# Minibinder substitutions against a Hypocreales phosphoesterase domain protein

The target was the A-kinase anchor protein 7-like phosphoesterase domain-containing protein from Hypocreales.

Target sequence: MAARQAGPARQSTNPTHFLCIPLGRRQLARNMTAFRADVTNINAAEPLPPDAVRPPGTMHITLGVMSLPQPAQLERATALLRGLRPRDILVETRAALRRRSWGLAGPAASQERNVWLTLKGLYAMQSPVSTGVLYAQPLDAAGQGAGLLYAFCQAVRQRFIDAGLMEAERRPFLLHATVVNTTHVKQARPRERLLLDAQALLDEYAEHVWLDRHEVRTLAICKMGAKPKGMRGDAAYEVVEEVVV

Starting minibinder: MRRMTSEELLQNLNRFFPGFYDFELDDETKRILFRPKDEDDEPKSANYDEMEDFFLDYVDRYYGP

All structures and binding outcomes here were computed, not measured.

## Trial 1: F23->M, P65->T

Together, F23->M and P65->T were predicted to be neutral, so the starting design remained the running best. In the binder's first strand, methionine lost the contact that F23 had made with target P8. At the C-terminus, threonine gave up proline's backbone hydrogen bond to target T178 and its contact with V65, but still bonded to T62, touched M224 and now reached F18. These losses and gains may have offset each other.

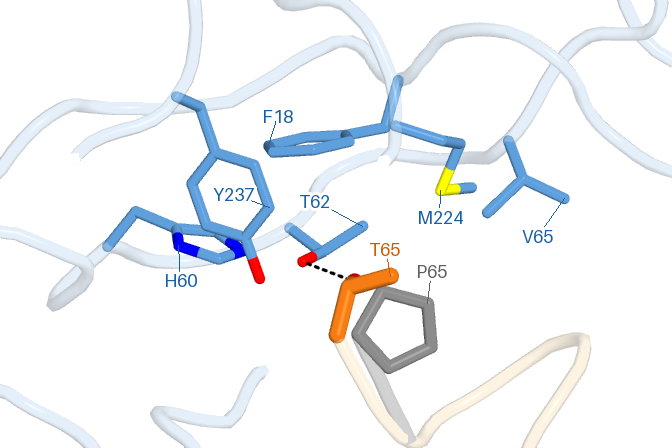
P65->T, with the old side chain gray, the new one orange, and target residues including F18, T62 and M224 blue. Throughout, dashed lines are the polar contacts of just the one model drawn; the text follows the consensus of the predictions, so the two can differ.

## Trial 2: N12->R, E52->K, F54->Y, R61->H

Computed binding went down sharply with N12->R, E52->K, F54->Y and R61->H. Previously, N12 in the binder's first helix had touched target Q126. In the second helix, E52 had grazed target S130 and L195, F54 had rested on target P8 and A9, and R61 had hydrogen-bonded to target N14. The variant could not be placed reliably, and no single substitution could be blamed.

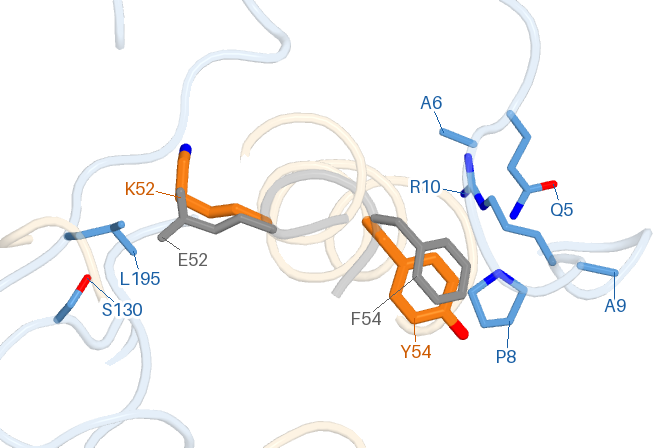
F54->Y and E52->K, overlaid on the earlier pose near target P8, A9, S130 and L195.

## Trial 3: F17->M, S45->A, L56->F

The modelled interface improved with F17->M, S45->A and L56->F, making this the running best. In the second helix, F56 met the same target residues as leucine had: Q126, R193 and L195. Its larger ring may have covered their nonpolar portions more fully, although its effect was not isolated. Binder loop residue 17 lost contact with target P8, as did binder F23, while strand position 45 had no stable contact before or after.

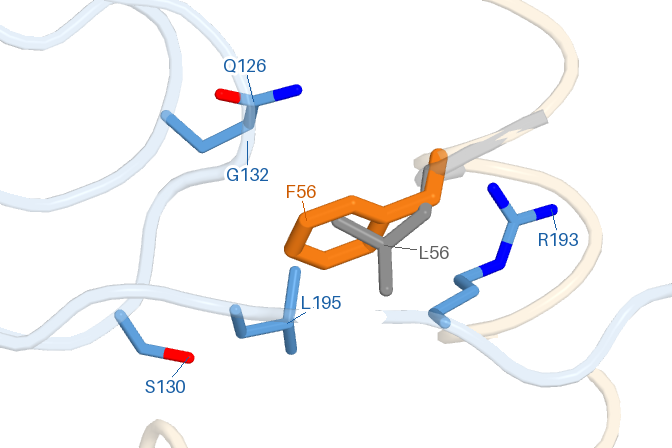
L56->F beside target Q126, R193 and L195.

## Trial 4: F55->M, Y58->V

The second-helix pair F55->M and Y58->V was predicted to impair binding. Methionine preserved the contact with target Q126. Valine still touched target R171 but, having no hydroxyl, lost tyrosine's hydrogen bond to it, a plausible cause of the decline. The salt bridge from binder D57 to target R193 also disappeared.

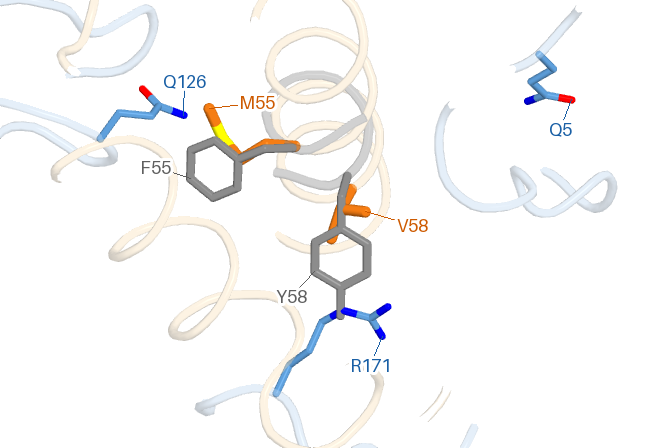
Y58->V and F55->M with target Q5, Q126 and R171.

## Trial 5: D57->N, Y63->V

Combining D57->N with Y63->V was expected to reduce affinity greatly. In the second helix, D57 had formed salt bridges with target R10, R191 and R193, whereas uncharged asparagine held no stable contact. Binder V63 kept the contact with target M125 and the backbone bond to H176, and reached V133, but lost L174 and the hydrogen bond to the P172 backbone. The binder shifted on the target, suggesting that the charge, the tyrosine or both had helped anchor it.

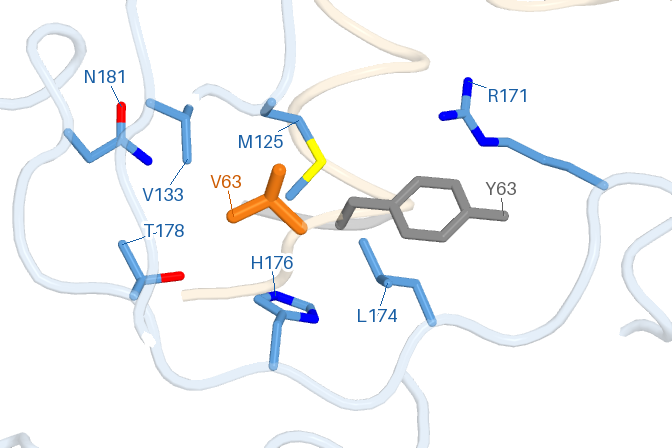
Y63->V among target M125, V133, L174 and H176.

## Trial 6: R2->H, R61->V

R2->H with R61->V was predicted to be strongly deleterious. R2, in the binder's N-terminal loop, had lain against target V129. Binder R61 had touched target R10 and P15 and hydrogen-bonded to N14. No dependable pose emerged. Short, branched valine may have lacked the reach needed at position 61, but the histidine could also have been responsible.

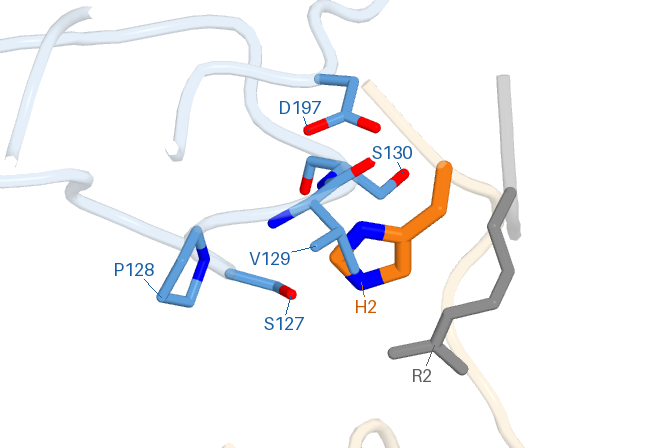
R2->H, overlaid on the earlier pose near target V129, S130 and D197.

## Trial 7: R15->E, F16->I

With R15->E and F16->I in the first helix, computed binding went down steeply. Binder R15 had hydrogen-bonded to the backbone of target M125, while F16 leaned against the same residue. Glutamate's side chain cannot donate such a bond, and isoleucine lacks the aromatic face that suits methionine. Either loss could have mattered, but the variant's placement was too uncertain to tell.

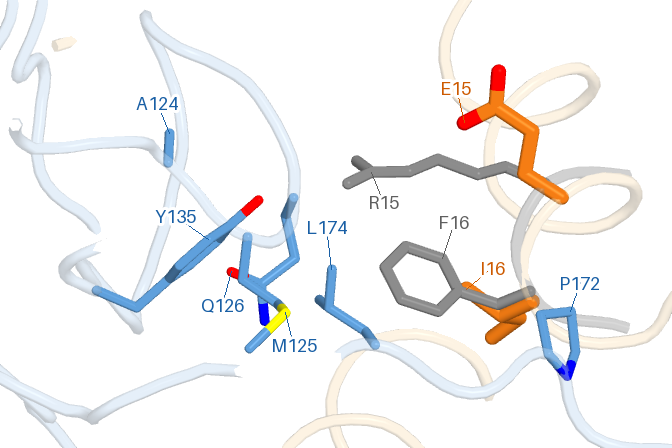
R15->E and F16->I, overlaid on the earlier pose near target M125, P172 and L174.

## Trial 8: D38->S, Y62->V

The modelled interface deteriorated severely after D38->S and Y62->V. Binder loop residue D38 had only brushed target R170, whereas Y62 in the second helix had contacted target Q11, V65 and R171 and hydrogen-bonded to the last. Removing the tyrosine therefore seemed the likelier cause, though there was no trustworthy pose to confirm it.

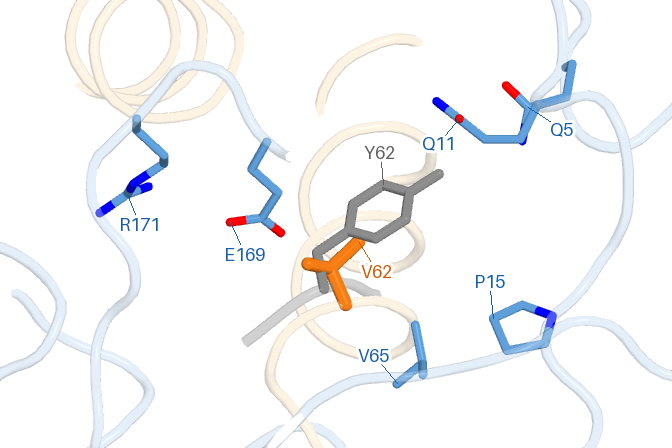
Y62->V with target Q11, V65 and R171.

## Trial 9: R2->K, D60->V

R2->K and D60->V were together expected to enhance affinity, and both were carried forward. Lysine kept the contact with target V129 and added a salt bridge to D197. In the second helix, valine stayed against target T183, whose methyl group may suit a nonpolar neighbor, while giving up aspartate's salt bridge to R193. Elsewhere, binder D38 gained a salt bridge to target R170, and binder E52 a hydrogen bond to target S130, so the benefit may have been spread across several sites.

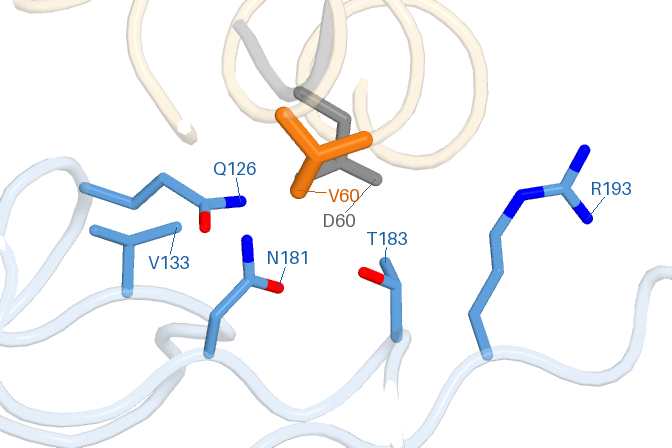
D60->V near target N181, T183 and R193.

## Trial 10: F20->L, Y58->L

Computed binding went down when F20->L was paired with Y58->L. Binder loop residue 20 kept its contact with target R170 but no longer reached R171. Leucine at 58, like valine earlier, touched target R171 without hydrogen-bonding to it. Both trials suggested that this arginine favored a tyrosine partner, although neither changed position 58 alone. Binder D38 also lost its salt bridge to target R170.

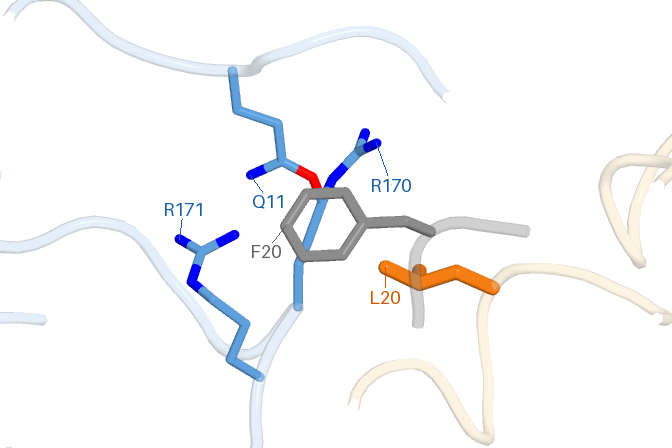
F20->L beside target Q11, R170 and R171.

## Trial 11: K2->F, F56->N

The substitutions K2->F and F56->N were predicted to be deleterious. Phenylalanine at 2 made a backbone hydrogen bond to target S130 but lost the V129 contact and the D197 salt bridge. Asparagine at 56 exchanged the ring's contacts with target G132, T183, R193 and L195 for a hydrogen bond to Q126. As in trial 3, the result was consistent with a preference for hydrophobic bulk at 56.

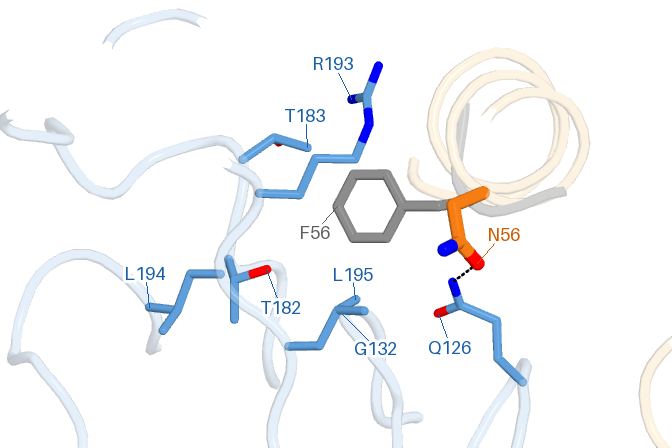
F56->N among target Q126, G132, T183, R193 and L195.

## Trial 12: E50->V, G64->A

Computed binding went up with E50->V and G64->A, and this variant became the running best. Near the binder's C-terminus, alanine's methyl group met target V133, and the backbone bond to N181 survived. The tail lost its backbone bonds to target T62 and T178, so the added nonpolar contact or reduced flexibility may have compensated. In the second helix, E50 had held no lasting contact, and valine only skimmed target residues R4 to G7. Binder N12 also gained a hydrogen bond to the backbone of target Q126.

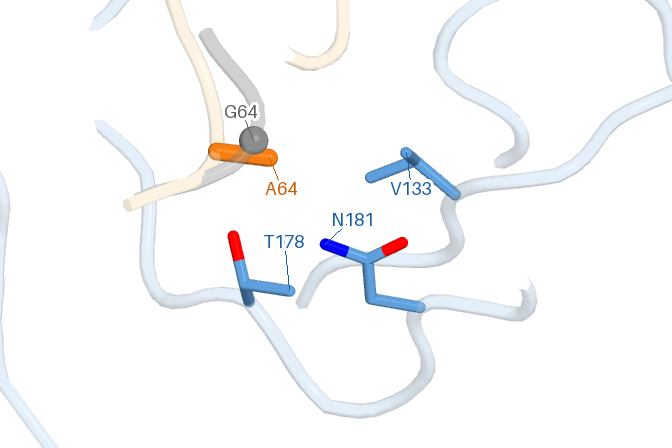
G64->A with target V133, T178 and N181.

## Trial 13: F54->E, V59->I, R61->K

F54->E, V59->I and R61->K, all in the second helix, were predicted to impair binding severely. F54 had covered target P8, V59 had sat against target M125 and Q126, and R61 had bonded to target N14. The variant had no reliable placement. A carboxylate would probably be a poor partner for proline's nonpolar ring, and the larger isoleucine may have crowded its site.

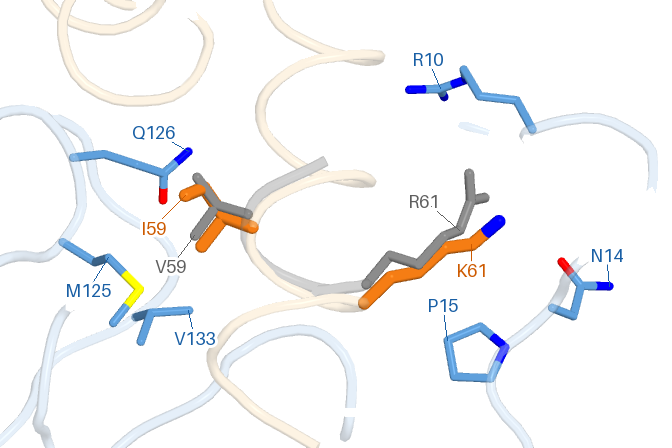
R61->K and V59->I near target N14, P15, M125 and Q126.

## Trial 14: N12->L, R15->F, P36->D, R61->K

The set N12->L, R15->F, P36->D and R61->K was predicted to be beneficial and entered the running best. In the first helix, leucine replaced a hydrogen bond to the backbone of target Q126 with packing against that residue. Phenylalanine settled onto target P172, which arginine had only grazed.

In the second strand, P36 had made no stable contact, but aspartate formed a salt bridge with target R10. Binder K61 touched target N14 and P15, losing arginine's hydrogen bond to N14 but also its close approach to the like-charged R10. Better charge matching around R10 may thus have contributed. Lysine's acceptance here suggested that the decline in trial 13 came from F54->E or V59->I.

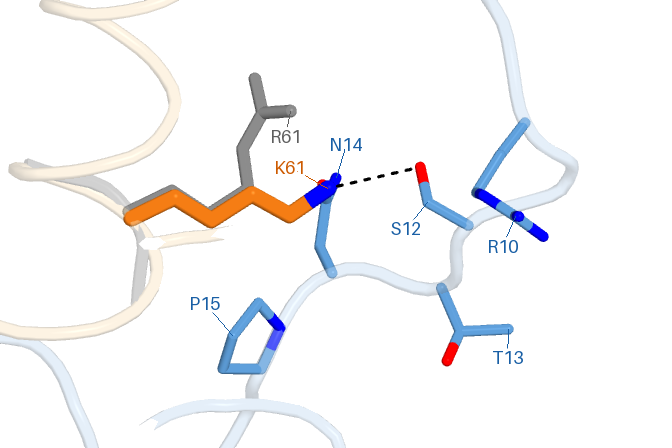
R61->K with target R10, N14 and P15.

## Trial 15: N14->K, E39->S

Computed binding was essentially unchanged by N14->K and E39->S, which were not kept. Neither binder position, one in the first helix and one in a loop, engaged the target consistently before or after, which probably explained the result.

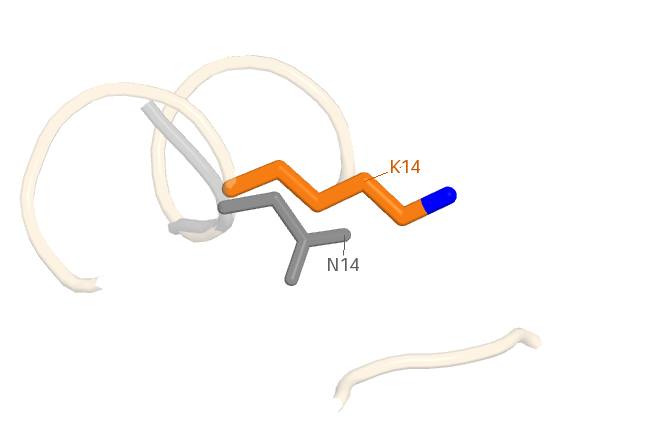
N14->K on the binder, with no target residue near enough to be drawn.

## The best design

The design from trial 14 was the best overall, with predicted binding far above that of the start. It carried R2->K, N12->L, R15->F, F17->M, P36->D, S45->A, E50->V, L56->F, D60->V, R61->K and G64->A.

Final sequence: MKRMTSEELLQLLNFFMPGFYDFELDDETKRILFRDKDEDDEPKAANYDVMEDFFFDYVVKYYAP

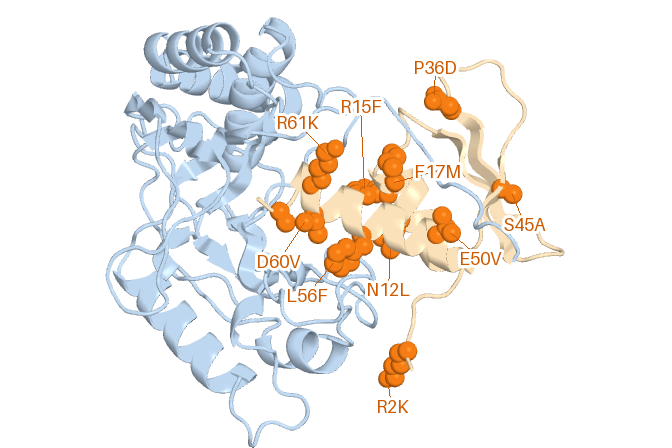
The final complex, with the target pale blue, the binder pale orange, and side chains that differ from the start as orange spheres.

## What the predictions favored

Because substitutions came in groups, preferences at single positions remained inferences. The predictions favored an aromatic-rich second helix on the binder: F54 on target P8, F56 against target R193 and L195, Y58 and Y62 hydrogen-bonding to target R171, and Y63 beside target M125 and L174. Outside that helix, binder F15, F16 and F20 supplied rings for target P172, M125 and R171, respectively. Small nonpolar side chains suited binder positions 60 and 64, facing target T183 and V133.

The target's arginines favored acidic partners, with binder D36 and D38 near target R10, and binder D53 and D57 near target R193. Lysine was accommodated at binder positions 2 and 61.

The predictions disfavored variants that traded the interface tyrosines, F16 or F20 for aliphatic residues, made position 54 or 56 more polar, neutralized D57, or replaced the long basic side chains at 2 and 61.